The target, ribosomal RNA large subunit methyltransferase H from Syntrophobacter fumaroxidans: MQIHLVFVGKTVFPDVETGIERYVSRLNHYLPTRIHYVKAEKIPPRGMESAVLEKECERILKLIGGKSNQLIVWDRTGKHLDSLEFARVLERLSNGGTGAVWMIIGGPLGISRELRDRANLVLALSEMTFPHDLARLIVAEQLYRAFTIIRGEPYHK

The starting design, an 88-residue helical minibinder: SEEREARLRELISRMAATKDEEEYDRLAEEFVRVAYELAKRLTGDEELADAYENEARVLVFQGAKGLPKERMEADLEELLQAMREASQ

The predicted pose of the binder on its target:
Amino acid sequence: MQIHLVFVGKTVFPDVETGIERYVSRLNHYLPTRIHYVKAEKIPPRGMESAVLEKECERILKLIGGKSNQLIVWDRTGKHLDSLEFARVLERLSNGGTGAVWMIIGGPLGISRELRDRANLVLALSEMTFPHDLARLIVAEQLYRAFTIIRGEPYHK
Amino acid sequence: SEEREARLRELISRMAATKDEEEYDRLAEEFVRVAYELAKRLTGDEELADAYENEARVLVFQGAKGLPKERMEADLEELLQAMREASQ
């Protein structure tokens, strides 16, 4: 099974980027994990948020292509899982012969409704709101944590 | 630049001071353009400069929705620090 993390725009804060790279490097010891960047749509000062999200959705879907994959979207409207539940989801996907899991973290305005509707699973990190750069780091850490649980390694308590 | 950084700070002050939406939007587009130019000059990376531009666009978008001047100033200083660190 391969993990594909999709980010809308480059990570701008170097300390956050370093943290993401740390957890992705650790993840690559368990399974192939790769980051993809999709160009962010320009936000006008007083613009229609939906138009920005629709354009970003088009770019994301073009990157993923027509392949039969598991699509997971990170959005504040999604389900809340604890770390054990998240590990079980990933373990079931792996045991079920899933080739690739695509995980989408949106830009500053979030994720389009179309992309959420296409997702096999929509997840939220918390009822709290996080900046999109920080959300990338948290997802990378939670993925690492989930694989330590799957492998029975002492990281999660 | 020091000149571009000073211009960005000046533009926040002007955006926070105006109640005219057309003036705000004109100042906001200049802010975004100067932020892109600064990021490109410091990093030499168009994709990273595009990402900094998008952060600047979020800042002015939030300002139009009532984000206070001191919050806009704090967010700008974080972006400037990030640009300087990325250039190293």

The site consisted mostly of target loops: Lys10 to Phe13, Lys39 to Arg46, and Pro108 with Leu109. They offered positive charges, hydrophobic side chains and exposed backbone, bordered by helical residues including Glu49, Glu56 and His132. The binder lay across them with helix 3, flanked by helices 2 and 4. All structures and outcomes here were computed rather than measured, and real binding may differ.

The first trial put alanine in place of the binder's Asp25 and tyrosine in place of both Leu79 and Glu85. It ranked far lower than the start. Alanine could not keep Asp25's salt bridge to target Arg46, and the tyrosines added bulk where there had been little or no target contact. No reliable pose emerged to show which mattered.

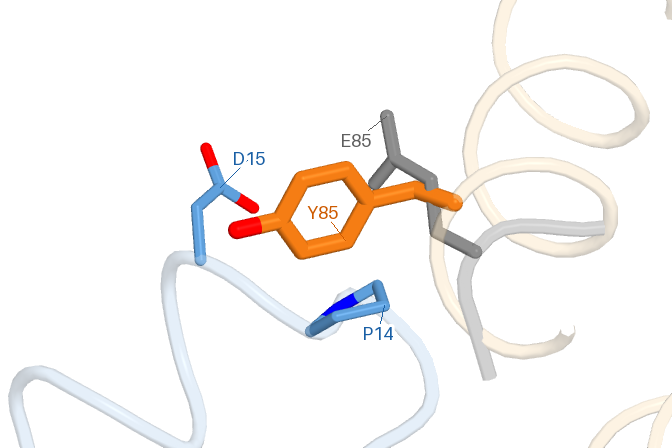
Tyrosine in place of Glu85 near target Pro14 and Asp15, with the old side chain gray, the new one orange and the target blue. Here and below, any dashes link polar atoms that lie close in one sampled model; some don't hold up in repeat predictions, and the text doesn't count them.

Tryptophan in place of Ala28 and Arg57, with valine in place of Glu29, gave a probable predicted loss. Trp57 kept the hydrogen bond to target Ile43's backbone and reached target Pro44 and Leu109, while Trp28 and Val29 stayed against target Pro45. However, binder Phe61 lost contact with target Ile43 and Glu49, suggesting that the new rings displaced useful packing.

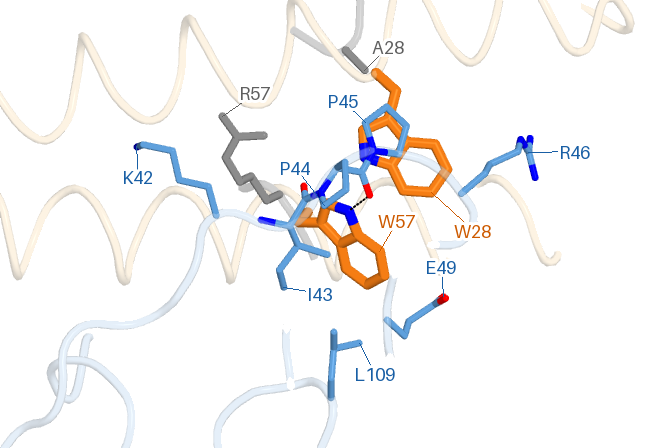
Tryptophan in place of Arg57 and Ala28, with target Lys42 through Arg46 and Leu109.

With glutamate in place of Arg41, valine in place of Ala51 and phenylalanine in place of Tyr52, the design was far less likely to bind, by the model. Ala51 had rested against target Lys10, and Tyr52 had hydrogen-bonded to target Val12's backbone. Crowding or the missing hydroxyl may have been responsible, but the new complex was too uncertain to tell.

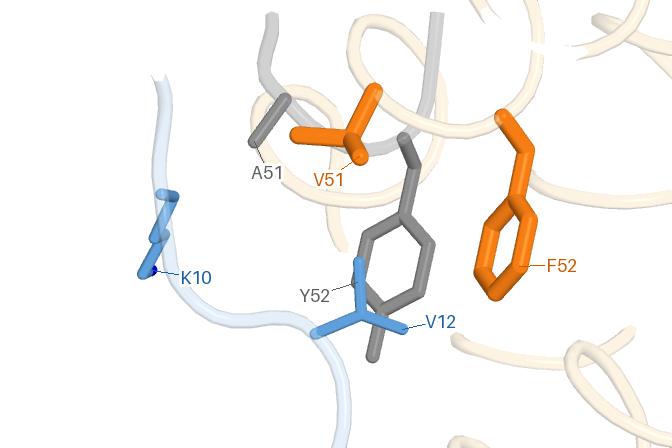
Valine in place of Ala51 and phenylalanine in place of Tyr52, beside target Lys10 and Val12.

Next came aspartate in place of Leu48, glutamate in place of Ala51 and isoleucine in place of Glu78. The predicted effect was negative, with no dependable placement of the binder. Acids near target Lys10 might seem complementary, but these replaced nonpolar side chains, perhaps where a charge would be poorly hydrated.

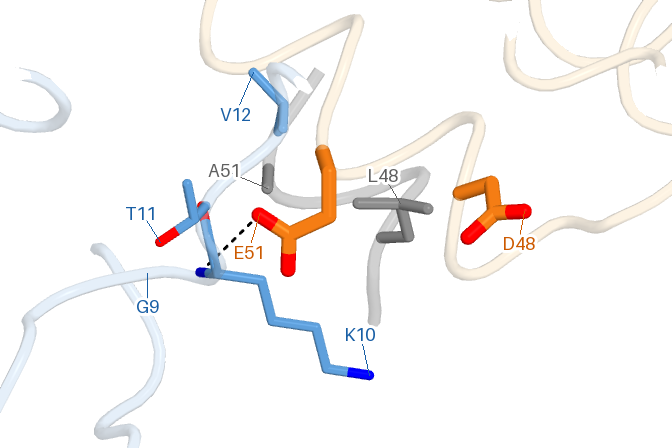
Glutamate in place of Ala51 and aspartate in place of Leu48, along target Gly9 through Val12.

Tryptophan in place of Asp50, aspartate in place of Ala64 and phenylalanine in place of Glu85 left the ranking about the same. On the target, Trp50 engaged Ala40 and Lys42, Phe85 met Pro14, and Asp64 formed a salt bridge with Arg46. Binder Glu21 and Asp25 let go of that arginine, so the gains may have been offset.

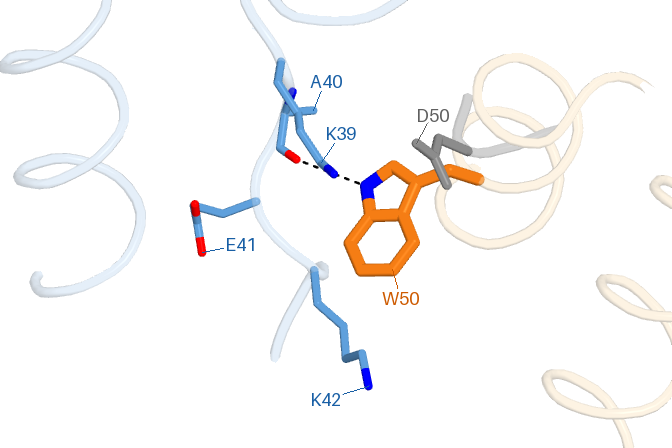
Tryptophan in place of Asp50, beside target Lys39 through Lys42.

Still on the starting design, glutamine in place of Asp25, tryptophan in place of Tyr52 and valine in place of Asn54 brought a large predicted loss. The swaps removed a charge paired with target Arg46 and the tyrosine bonded to target Val12. Either could have mattered, though the model settled on no clear arrangement.

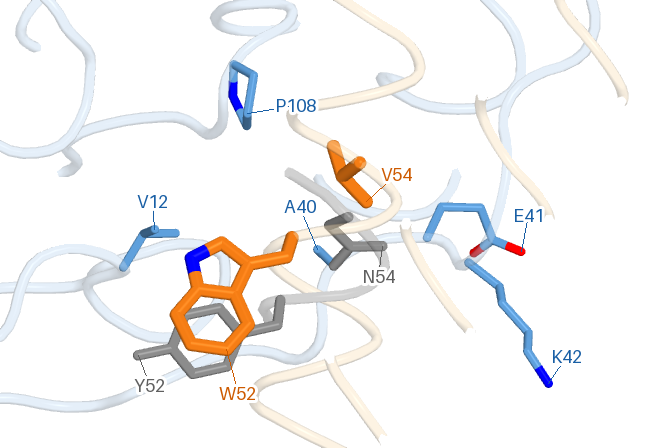
Valine in place of Asn54 and tryptophan in place of Tyr52, with target Val12, Ala40 and Glu41.

Glutamine in place of Asn54 and tyrosine in place of Phe61 made the modelled interaction stronger, and this became the running best. Asn54 had only grazed the target, whereas the longer glutamine lay against target Ala40 and Ile43 and hydrogen-bonded to the backbone of Glu41 and Ile43. Tyr61 kept the ring's packing, reached target Leu109 and added a hydrogen bond to target Glu49.

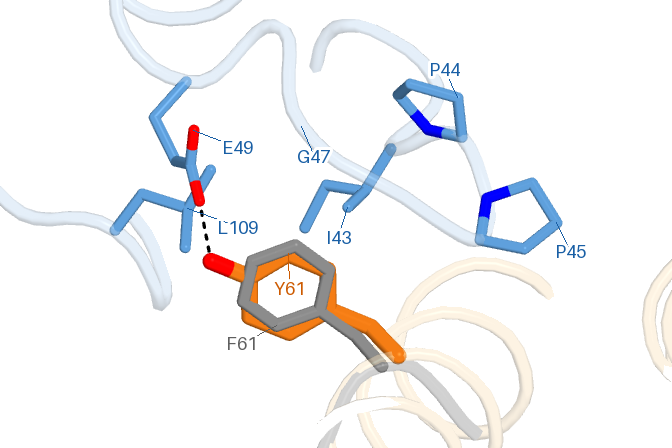
Tyrosine in place of Phe61, among target Ile43, Glu49 and Leu109.

The following trial put alanine in place of Glu22 and Glu55, and asparagine back in place of Gln54. The predicted effect was roughly neutral, and the swaps were not kept. Gln54's backbone bonds disappeared, as did Glu55's contacts with target Val12 and His132. Tyr61 may therefore have supplied much of the earlier gain, or removing Glu55's charge near target Asp133 may have compensated.

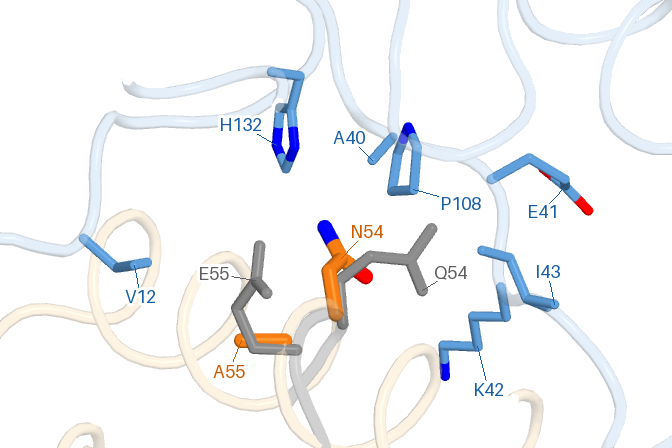
Asparagine in place of Gln54 and alanine in place of Glu55, with target Val12, Glu41, Ile43 and His132.

A design with alanine in place of Glu22 and Val32, plus leucine in place of Glu73, ranked higher and became the running best. None of these positions made lasting contact with the target before or after, so the contacts did not explain the gain.

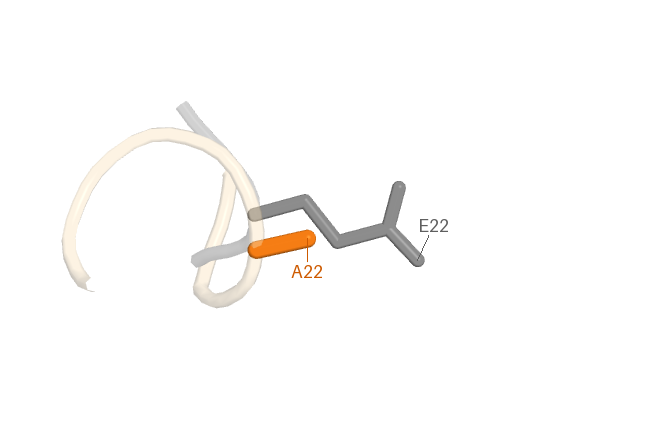
Alanine in place of Glu22, with no target residue close enough to show.

Tyrosine in place of Glu53 and Ala82, together with asparagine in place of Tyr61, made the modelled interaction much weaker. The binder gave up the acid paired with target Lys42 and the ring against target Ile43, while adding bulk beside target Phe13. With no trustworthy pose, each remained a possible cause.

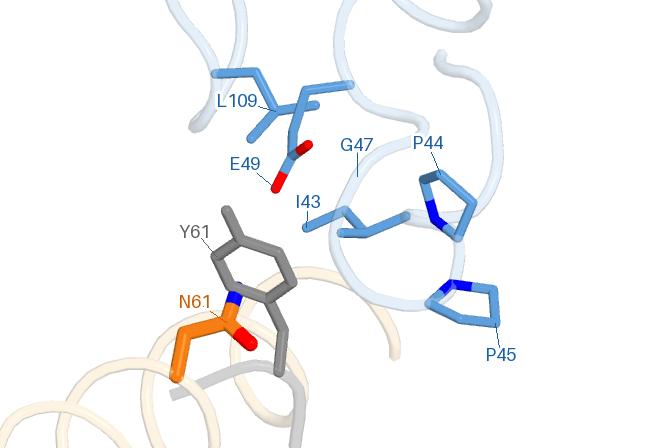
Asparagine in place of Tyr61, near target Ile43, Glu49 and Leu109.

For glutamine in place of Glu21, asparagine in place of Asp45 and glutamate in place of Gln54, the predicted effect was strongly negative. Gln21 still touched target Arg46 but formed no salt bridge. Glu54, lacking the amide's hydrogen-bond donor, lost the backbone bonds and sat near target Glu56. Since asparagine had been tolerated at this position, charge repulsion seemed a likelier contributor than those lost bonds alone.

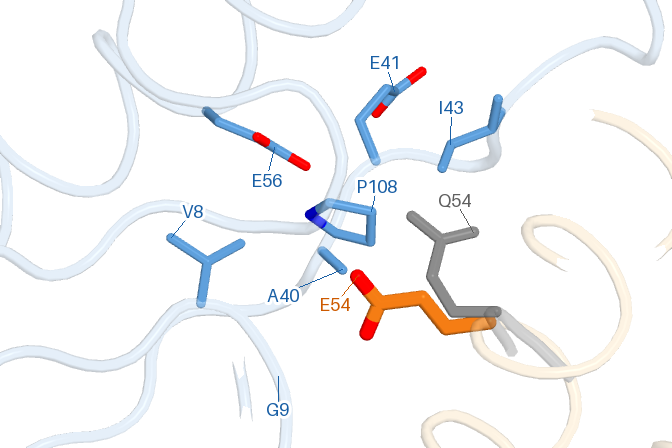
Glutamate in place of Gln54, with target Ala40, Glu41, Ile43 and Glu56.

Methionine in place of Ala35, isoleucine in place of Leu59 and glutamate in place of Lys69 produced a predicted gain, and all were carried forward. Neither the old nor the new side chains steadily touched the target, but binder Leu79 now met target Phe13. A shift in packing between the binder's helices could account for that.

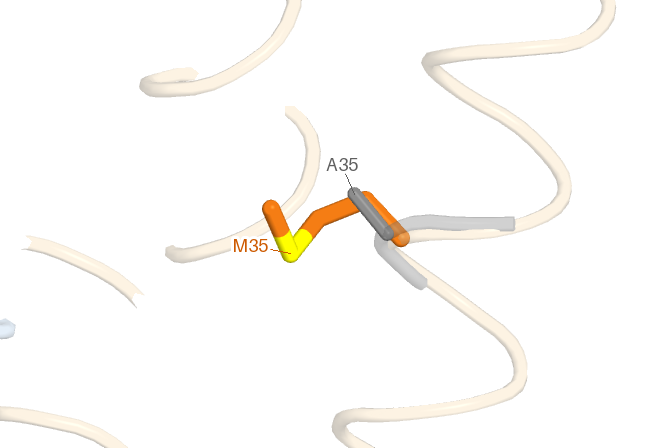
Methionine in place of Ala35, with no target residue near enough to draw.

With alanine in place of Glu55, lysine in place of Tyr61 and glutamine in place of Glu85, the design ranked lower than the new running best. Lys61 kept the tyrosine's packing partners, formed a salt bridge with target Glu49 and bonded to the backbone of target Pro44 and Gly47. Yet Ala55 lost contact, and Gln54 lost its bond to target Ile43. A flexible lysine may also be costlier to hold still than a ring.

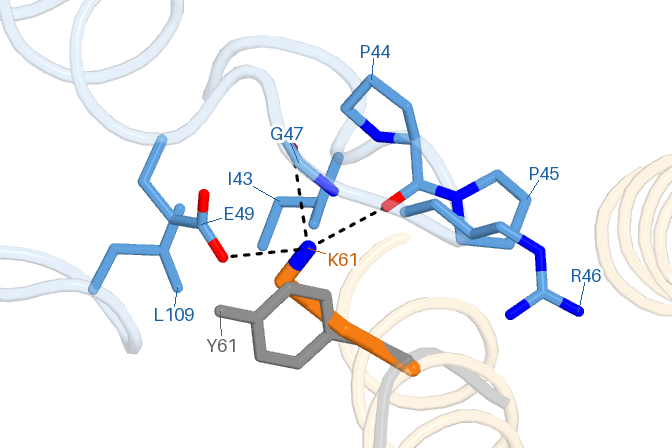
Lysine in place of Tyr61, among target Ile43, Pro44, Gly47 and Glu49.

Valine in place of Tyr61 and tryptophan in place of Glu78 and Glu85 left the design less likely to bind, by the model. The short valine touched target Pro45 but no longer reached Ile43, Glu49 or Leu109. Although Trp85 met target Pro14, both Trp78 and Leu79 fell short of packing against target Phe13, so the loss could have come from either patch.

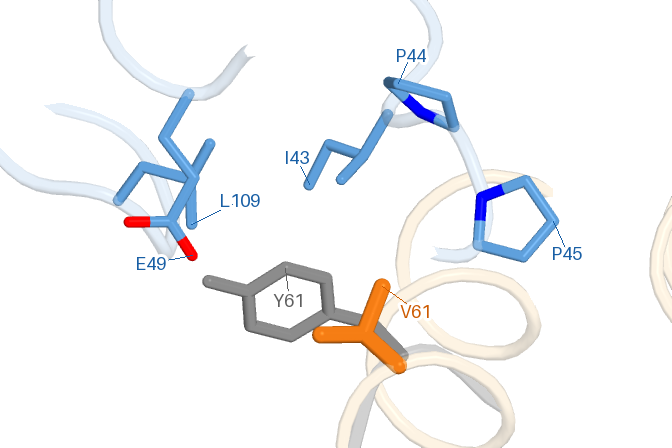
Valine in place of Tyr61, with target Ile43, Pro45, Glu49 and Leu109.

Another trial combined glutamine in place of Tyr61, serine in place of Leu67 and leucine in place of Ala82. It ranked far lower. Gln61 still touched target Ile43 and hydrogen-bonded to Glu49 but lost Leu109, suggesting that the bond could not stand in for the ring. Leu82 stayed against target Phe13, while binder Leu79 lost that contact.

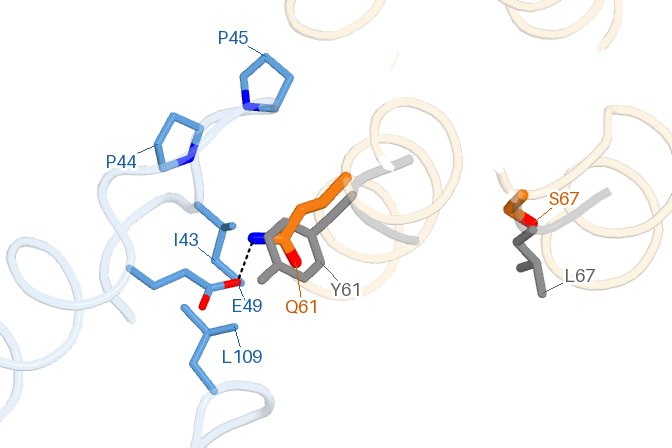
Glutamine in place of Tyr61 and serine in place of Leu67, with target Ile43, Glu49 and Leu109.

Isoleucine in place of Ala51, glutamine in place of Tyr61 and lysine in place of Glu78 led to a large predicted loss. Besides removing the ring, the swaps put a branched side chain beside target Lys10 and changed a partner of target Phe13. The binder's position was too uncertain to separate these effects.

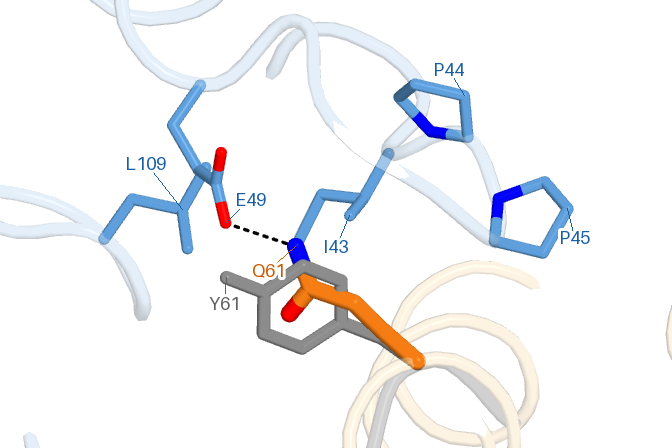
Glutamine in place of Tyr61, near target Ile43, Pro45 and Glu49.

The overall best design came from the twelfth trial and ranked far higher than the start, with a confidently predicted interface. It carried the new residues Ala22, Ala32, Met35, Gln54, Ile59, Tyr61, Glu69 and Leu73.

Its sequence: SEEREARLRELISRMAATKDEAEYDRLAEEFARVMYELAKRLTGDEELADAYEQEARVIVYQGAKGLPEERMLADLEELLQAMREASQ

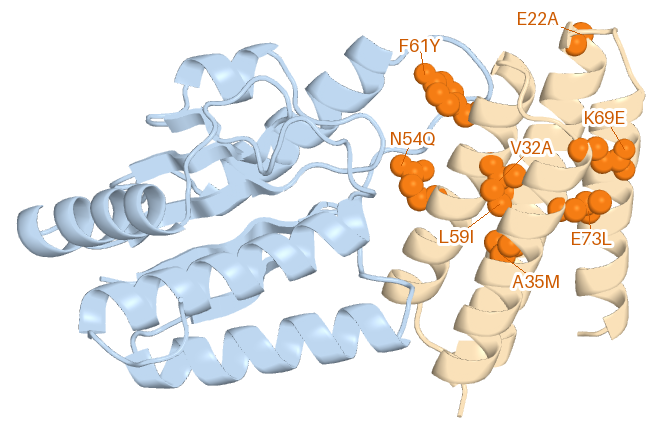
The whole final complex, with the target pale blue, the binder pale orange and side chains that differ from the start as orange spheres.

For this target, the predictions favored an interface carried by binder helix 3. Position 61 suited tyrosine, whose ring covered target Ile43 and Leu109 while its hydroxyl could bond to Glu49. Every design with a nonaromatic residue there ranked lower, though each had other swaps too. Position 54 suited a neutral amide facing the target backbone. Small Ala51 and hydrogen-bonding Tyr52 appeared worth keeping against target Lys10 and Val12, also on evidence from combined swaps.

Around that core, the favored design paired acids at binder positions 21 and 25 with target Arg46, at 47 with Lys10 and at 53 with Lys42, and set positions 78, 79 and 82 against target Phe13. The predictions argued against an acid at 54, larger residues at 51 or 82, and neutralizing the partners of target Arg46. They also rewarded some swaps away from the interface, whereas large aromatics added at its edges brought new contacts without a predicted gain.